Side-chain changes in a minibinder against a DJ-1/PfpI domain-containing protein

A helical tyrosine stood at the heart of the binding site on this DJ-1/PfpI domain-containing protein, where two helices of a 68-residue minibinder met it. Around it lay other aromatic rings, several charged side chains and a loop bearing a proline. Nothing was tested at the bench, so the structures and the effects on binding are all computed predictions.

Target sequence: MTRAVIITAANFQDEEFTYPYYRMLEEGYQVDVATPGKENVTGKYGVPSRPTIDTMDLKSENYDLVVIPGGFEAPDRLRIRKEVLAFVREMSEQGKLVAAICHGPWVCISSRIVRGRKVTGFIAIADDLRNAGAAYLEQDVVVDGNLITSPHYRNNGDFMKAIIHAMKDKS

Starting binder: SDEEPRTDFFRNATGVIAQLPGVSDDDKWEILDQLYRAFRRDGLPGPEAFTEAVILRMARRILAELEQ

Folding the sequences together gives this model.
């Protein structure tokens, strides 16, 4: 059984949270929701996160996949948390899937996993990604090995399709 | 493809739930879960089935049942 975790924080983008959550449940994945302090944070439009685990308790050995929704405030809050950055880096170094959408790739920058990689993200963070040593591509979904990125919830379908395809190839 | 009906359904379901006034977090989640189960059970991706208006009516019906 595939074990996934969504990591988010206050004012996440609601659609970038709910679509991955239910799409992964549909595939039969076990899905955890991690927030700092296991706080029941709310998306910018009112969807509650309903967390199952504290970010302080994340262990890479328990997951195959991490998904990082956008909404610029949530990734901005997450990218300063050492336990989140360590977890994301460990997942990446172990060849496990790291997926980030919209502003979510800010967390990938701070985890130092984007150098030399092909990525995308919300257009406003393109310079951040380039300055971090990534090749920013204006595409709906970019797959580069175990790093999958997408710029916006308009691409939710293709984003999750790429994730599910990558997970099937690993099994 | 299966992705377009899913993205329409969940976009509309998310939008409806986000805008429900005075609904508790637990009830919002229960409504989302029941909408998801209905989507899974029916397996009927018709564009009319997934309009915001249809989903809003479904959400209100679920909420009324939760309040009984």
């Amino acid at each position: 059984m595939t074990r996934a975790v969504i990591i988010t924080a206050a004012n996440f983008q609601d659609e970038e949270f709910t679509y991955p959550y239910y799409r992964m449940l549909e595939e039969g994945y076990q899905v955890d929701v991690a927030t700092p302090g296991k706080e029941n944070v709310t998306g910018k439009y009112g969807v509650p996160s309903r967390p199952t685990i504290d970010t302080m308790d994340l262990k890479s050995e328990n997951y195959d996949l991490v998904v990082i929704p956008g909404g610029f405030e949530a990734p901005d809050r997450l990218r300063i948390r050492k336990e989140v950055l360590a977890f994301v880096r460990e997942m990446s170094e172990q060849g496990k899937l790291v997926a980030a959408i919209c502003h979510g790739p800010w967390v990938c920058i701070s985890s130092r996993i984007v150098r030399g990689r092909k990525v995308t993200g919300f257009i406003a963070i393109a310079d951040d990604l380039r300055n971090a040593g990534a090749a920013y591509l204006e595409q709906d979904v970019v797959v580069d090995g175990n790093l999958i990125t997408s710029p916006h919830y308009r691409n939710n379908g293709d984003f999750m399709k790429a994730i599910i395809h990558a997970m099937k190839d690993k099994s | 493809s299966d992705e377009e009906p899913r993205t329409d359904f969940f976009r509309n379901a998310t939008g409806v739930i986000a805008q429900l006034p005075g609904v508790s977090d637990d009830d919002k989640w229960e409504i989302l879960d029941q909408l998801y189960r209905a989507f899974r059970r029916d397996g009927l991706p018709g564009p009319e089935a997934f309009t915001e208006a249809v989903i809003l009516r479904m959400a209100r019906r679920i909420l009324a049942e939760l309040e009984q």

That tyrosine was target Tyr22. The binder's first helix ran along the target helix from Asp14 to Glu26, while its second reached from Glu26 across Tyr22 to the loop around Pro48. Each variant was built on the best design so far, called the baseline, and compared with it.

The first variant combined E3K, in the binder's opening loop, with R61E in its third helix. Glu3 had hydrogen-bonded to target Tyr19, formed a salt bridge with Arg23 and touched Gly157 and Lys161, whereas Arg61 had no lasting target contact. The pair was predicted to improve binding and became the baseline. Neither new residue engaged the target steadily, but binder Phe10 now reached target Thr18 and binder Ile17 reached target Val47. The benefit may have come from this resettling, though the contacts did not clearly explain it.

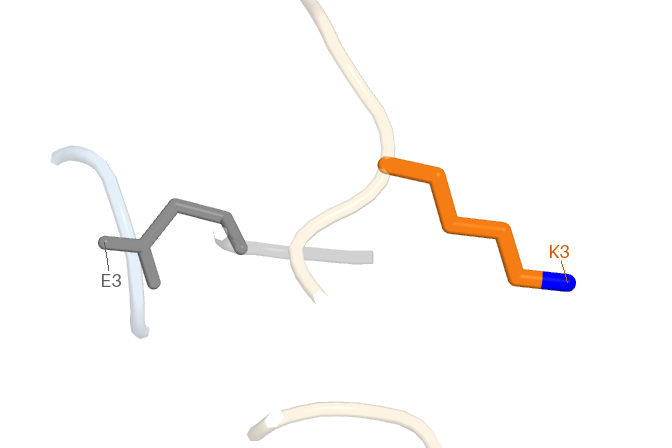
E3K, with no target residue near enough to draw; close-ups show old side chains in gray, new ones in orange and target residues in blue. The close-ups each come from a single predicted structure, whose polar contacts are dashed; only those that persist from model to model count as bonds in the text.

R6L and F10L both changed the first helix. Arg6 had lain against target Tyr19 and the like-charged Arg23 while forming a salt bridge with Glu26, and Phe10 had covered target Thr18, Tyr19 and Tyr22. This variant was predicted to impair binding severely. Leu6 kept only Arg23, and Leu10 lost Thr18. The missing charge pair and the smaller hydrophobic surface could both have contributed.

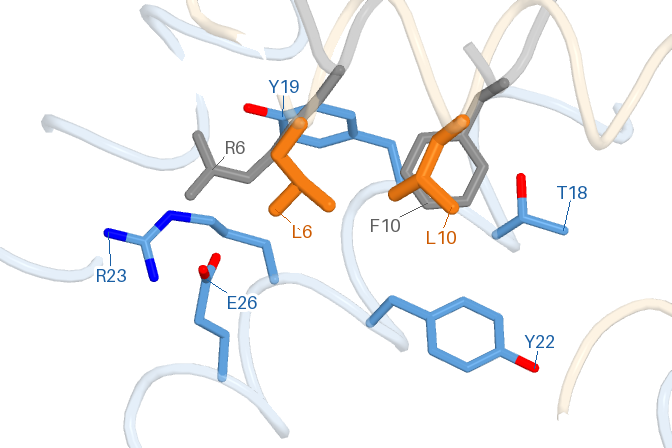
R6L and F10L beside target Thr18, Tyr19, Tyr22, Arg23 and Glu26.

R6I replaced the same arginine, this time with Y36L in the second helix, where Tyr36 had rested on target Tyr22 and hydrogen-bonded to Glu26. Together they were predicted to be very harmful. Ile6 only grazed Glu26, and Leu36 retained just Tyr22. Neither aliphatic side chain can donate a hydrogen bond, which probably left the target's carboxylate poorly partnered.

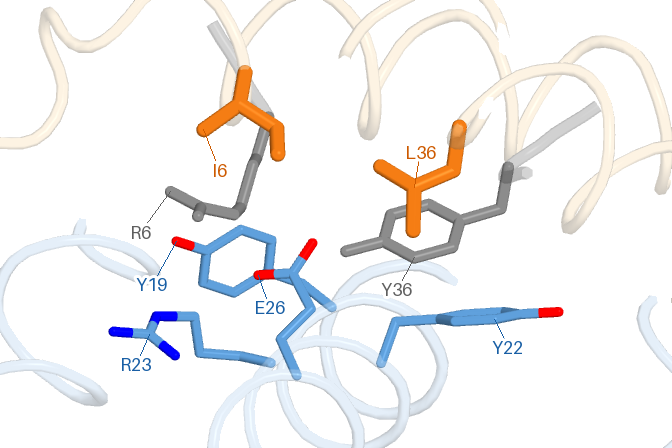
R6I and Y36L with target Tyr19, Tyr22, Arg23 and Glu26.

I17Y and W29F faced the target loop. Ile17, in the first helix, had touched target Val47, and Trp29, in the second, had spread over target Phe17, Tyr21, Val47, Pro48 and Arg50. The changes were predicted to be harmless but of no clear benefit, so the baseline stood. Tyr17 added contact with Gly46, while Phe29 kept Tyr21, Pro48 and Arg50. A smaller aromatic ring apparently sufficed, unless the gain at one position offset a loss at the other.

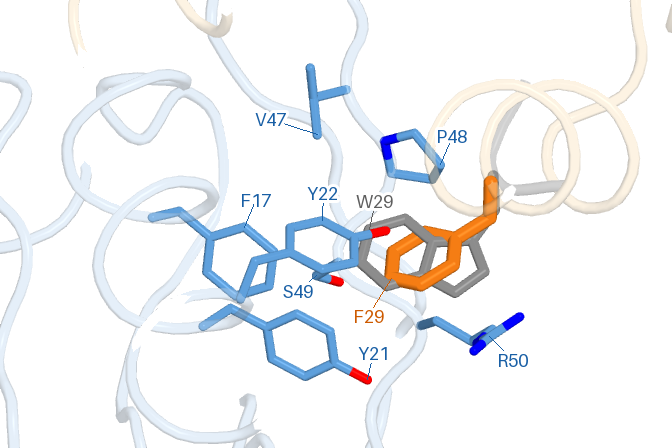
W29F among target Phe17, Tyr21, Tyr22 and the loop from Val47 to Arg50.

R6Y exchanged the salt-bridge partner of target Glu26 for a phenol, and R37Q changed a second-helix residue with no stable target contact. The prediction was for greatly impaired binding. Tyr6 hydrogen-bonded to Glu26 but left Tyr19 and Arg23. A neutral donor was probably a poor substitute, and a new salt bridge from binder Asp33 to target Arg50 did not compensate.

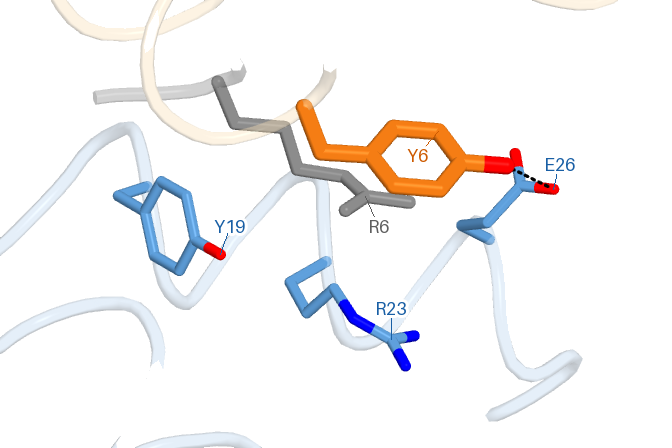
R6Y with target Tyr19, Arg23 and Glu26.

Next came E4M in the opening loop and R6S, replacing two residues that had both touched target Tyr19. These were predicted to be highly harmful. Met4 found no steady partner, and Ser6 merely brushed Tyr19. Serine was presumably too short to span the distance to Glu26.

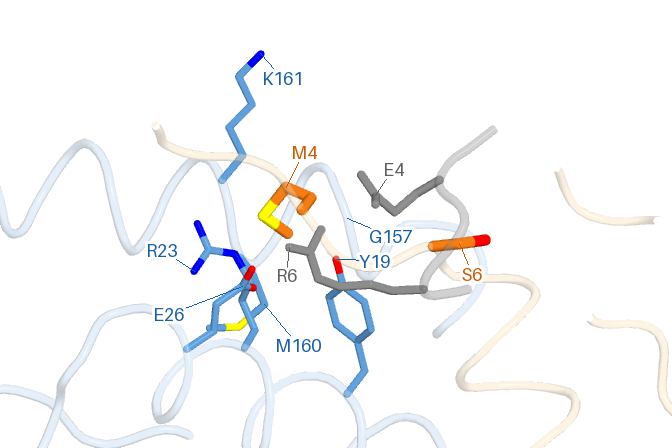
E4M and R6S near target Tyr19, Arg23, Glu26, Gly157 and Lys161.

R11K and D33W made a change in each contacting helix. Arg11 had leaned on target Glu15, and Asp33 had both touched and hydrogen-bonded to target Tyr22. Binding was predicted to be badly impaired. Lys11 kept Glu15 and added Tyr153, whereas Trp33 stayed on Tyr22 without the hydrogen bond. Binder Arg6 also came away from target Tyr19 and Arg23. The bulky indole may have disturbed the fit, but the lysine could not be ruled out.

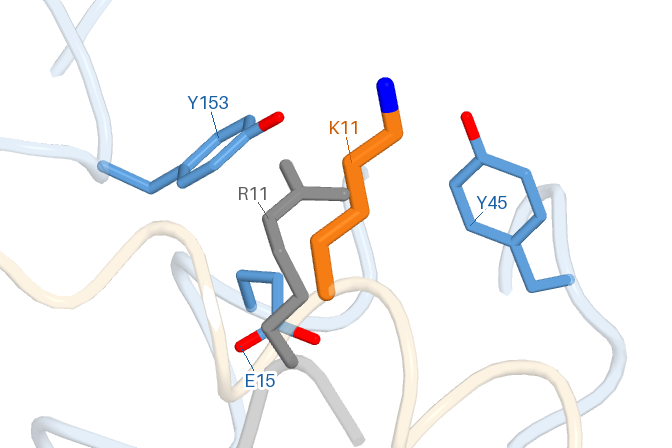
R11K with target Glu15, Tyr45 and Tyr153.

D25E and Y36P both lay in the second helix, where Asp25 had touched target Pro48 and Tyr36 had linked target Tyr22 and Glu26. The variant was predicted to be severely harmful. No reliable bound arrangement emerged, so new contacts could not be read. Proline lacks the backbone amide hydrogen that a helix relies on, making distortion a plausible cause.

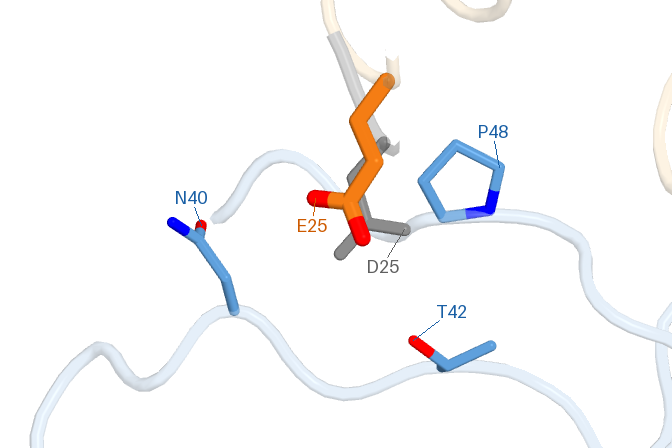
D25E with target Asn40, Thr42 and Pro48.

F10Y added a hydroxyl to the ring lying on target Thr18, Tyr19 and Tyr22, while R40H replaced a second-helix arginine that rested against target Glu26. This pair was predicted to impair binding, though less drastically. Tyr10 and His40 both hydrogen-bonded to Glu26, but binder Tyr36 lost its own bond there and Tyr10 no longer met Thr18. The new donors may have displaced a better-placed one.

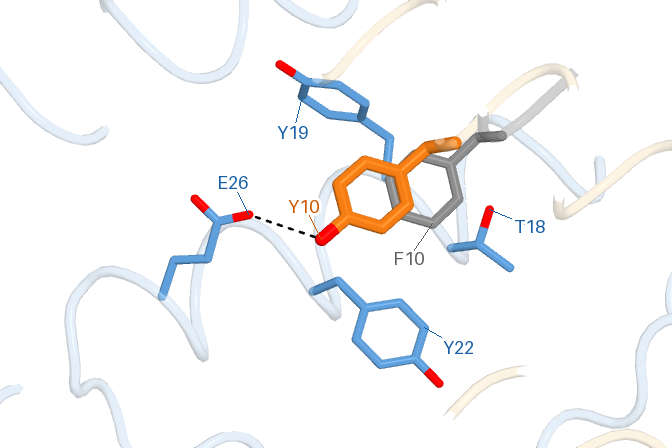
F10Y among target Thr18, Tyr19, Tyr22 and Glu26.

A18G removed a first-helix methyl group that had touched target Tyr45, and R40L put leucine in place of the arginine against target Glu26. The combination was predicted to be helpful and joined E3K and R61E in the baseline. Gly18 skimmed target Tyr45, Gly46 and Val47, and Leu40 still lay against Glu26. Elsewhere, binder Glu4 gained a salt bridge to target Lys161, binder Thr7 bonded to the backbone of target Gly157, and the backbone of binder Asp33 bonded to target Tyr22. A small shift of the whole binder may explain the gain, which could not be assigned to either change alone.

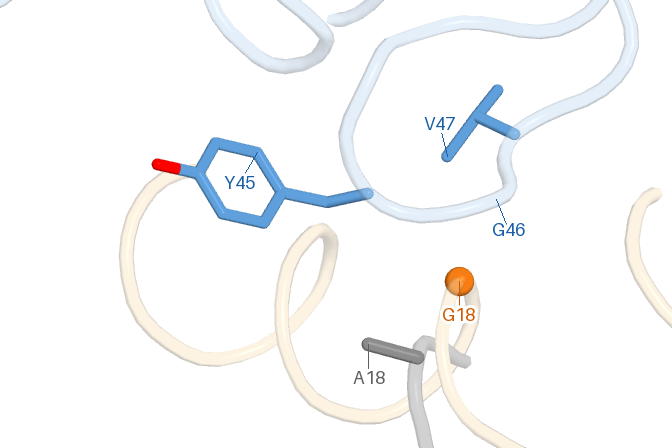
A18G beside target Tyr45, Gly46 and Val47.

T14F and D33V swapped two small polar residues for hydrophobic ones. Thr14, in the first helix, had sat against target Asp14 and Glu15 and hydrogen-bonded to Thr18, while Asp33 had bonded to target Tyr22. The changes were predicted to impair binding greatly, and the binder could not be placed with confidence. Neither new side chain can form hydrogen bonds, and phenylalanine may also have been too large for the space.

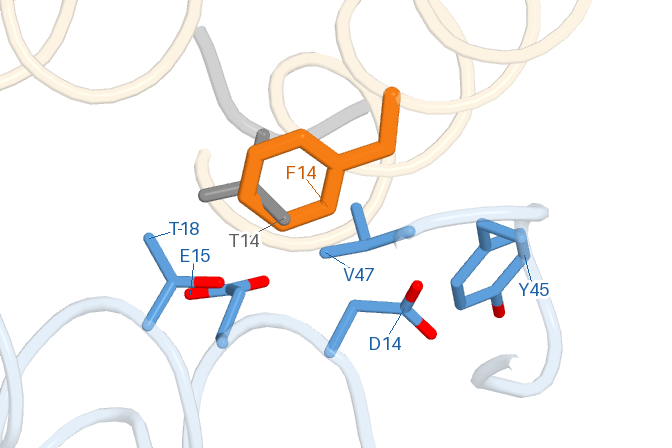
T14F with target Asp14, Glu15, Thr18, Tyr45 and Val47.

R6K and D33E preserved the charges of the arginine lying across target Tyr19, Arg23 and Glu26 and the aspartate bonded to target Tyr22. The predicted effect was very harmful. Lys6 kept the Glu26 salt bridge and stayed near the positive Arg23, but no longer nestled against Tyr19 or Arg23. Glu33 scarcely reached Tyr22. Shape and length evidently mattered beyond charge at one or both positions.

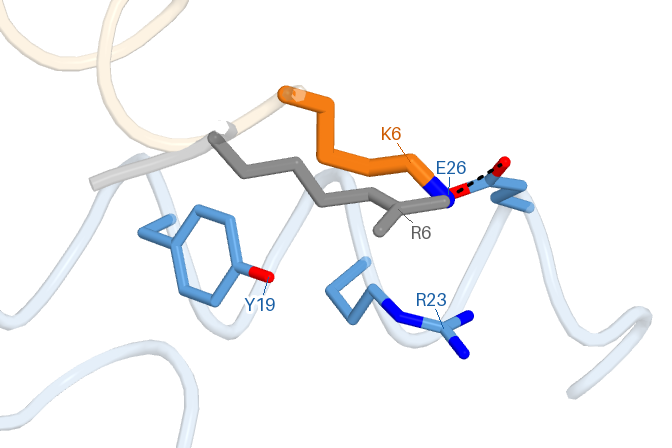
R6K beside target Tyr19, Arg23 and Glu26.

R11K and D33V were then combined, at the residues that had met target Glu15 and Tyr22 respectively. They were predicted to impair binding sharply. Lys11 again touched Glu15 and Tyr153, and Val33 met Tyr22 without hydrogen bonds. The binder's N-terminal region also lost bonds to target Gly157 and Lys161. Losing the polar link to Tyr22 was a likely cause, although R11K was never examined with Asp33 intact.

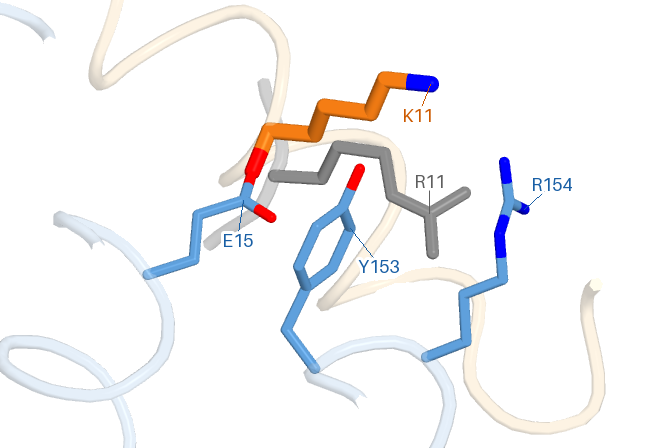
R11K near target Glu15, Tyr153 and Arg154.

R6Y again replaced the arginine paired with target Glu26, now alongside E48D at a binder loop residue without steady target contact. A large harmful effect was predicted. Tyr6 made only glancing contact with Tyr19, and Asp48 remained unengaged. Since R6Y had fared badly with two different companions outside the interface, it was the more likely cause.

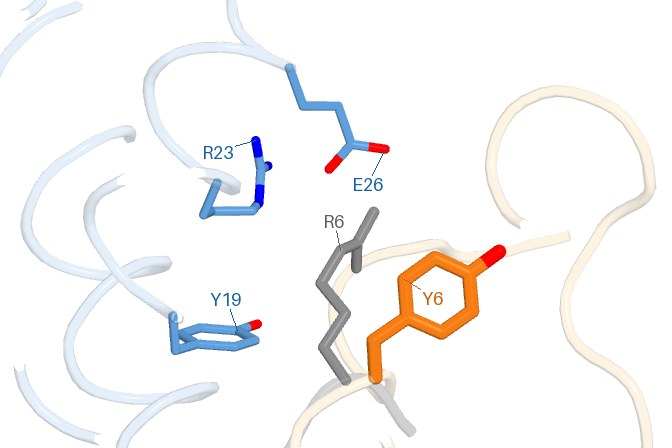
R6Y alongside target Tyr19, Arg23 and Glu26.

W29L and Y36I made two second-helix aromatics aliphatic. Trp29 had contacted target Phe17, Tyr21, Tyr22, Pro48 and Arg50 and bonded to the Pro48 backbone, while Tyr36 had joined target Tyr22 and Glu26. This variant was predicted to be strongly harmful. Leu29 held only Pro48 and Arg50, and Ile36 only Tyr22. Given the earlier tolerance of Phe29, lost aromatic contact or the lost Glu26 bond seemed a better explanation than the missing indole hydrogen bond.

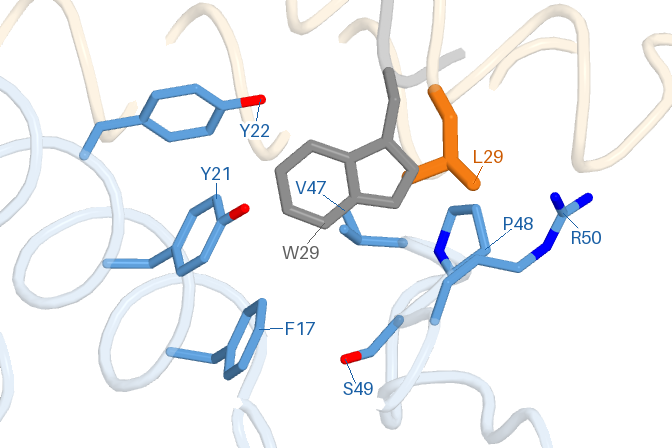
W29L with target Phe17, Tyr21, Tyr22, Pro48 and Arg50.

D25H and L40E changed opposite ends of the second helix. Asp25 had hydrogen-bonded to target Asn40 and touched Pro48, and binder Leu40 had rested on target Glu26. Binding was predicted to be heavily impaired. His25 made new hydrogen bonds to target Thr42 and the Ser49 backbone, but Glu40 hardly met Glu26. Repulsion between the two carboxylates may have outweighed the added contacts, though the histidine could also have carried a cost.

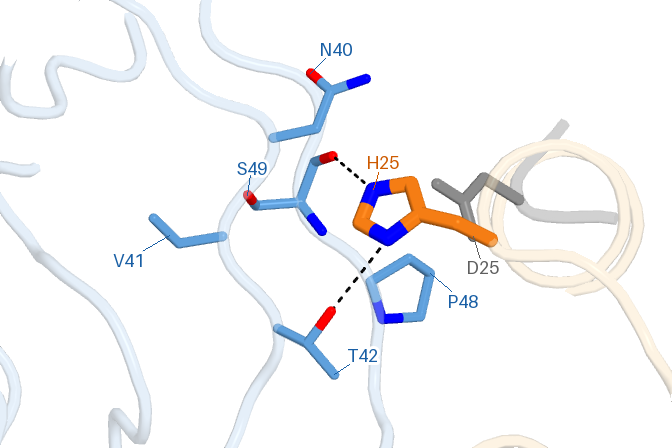
D25H among target Asn40, Val41, Thr42, Pro48 and Ser49.

The best design carried E3K, A18G, R40L and R61E. Together these changes were predicted to improve binding greatly over the start, and the interface was modelled with confidence.

Final binder: SDKEPRTDFFRNATGVIGQLPGVSDDDKWEILDQLYRAFLRDGLPGPEAFTEAVILRMAREILAELEQ

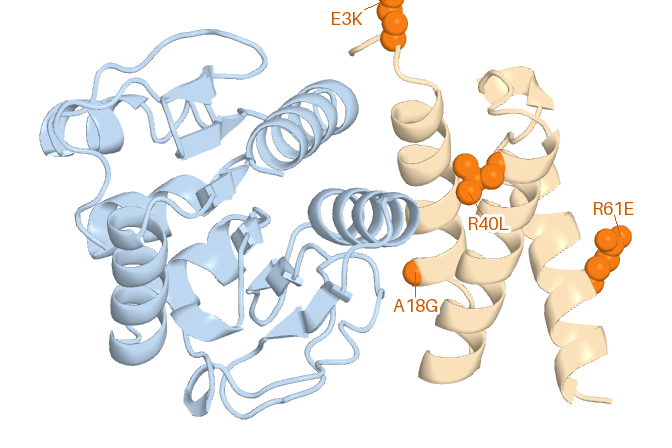
The whole final complex, with the target in pale blue, the binder in pale orange and the side chains that differ from the start as orange spheres.

Because changes always came in pairs, preferences at single positions remained inferences. The predictions favored a binder that covered target Tyr22 and its neighbors with Phe10, Leu32, Tyr36 and an aromatic residue at position 29, either tryptophan or phenylalanine. Around that core they favored closely fitted polar side chains: Arg6 and the Tyr36 hydroxyl for target Glu26, Asp33 for target Tyr22, and probably the small Thr14 for target Thr18. At the edges, glycine at binder position 18 together with leucine at 40 suited the site. They disfavored every replacement tried for Arg6 or Asp33, even those of the same charge, along with aliphatic substitutes for the aromatic core, proline within the second helix, and an acidic side chain facing target Glu26.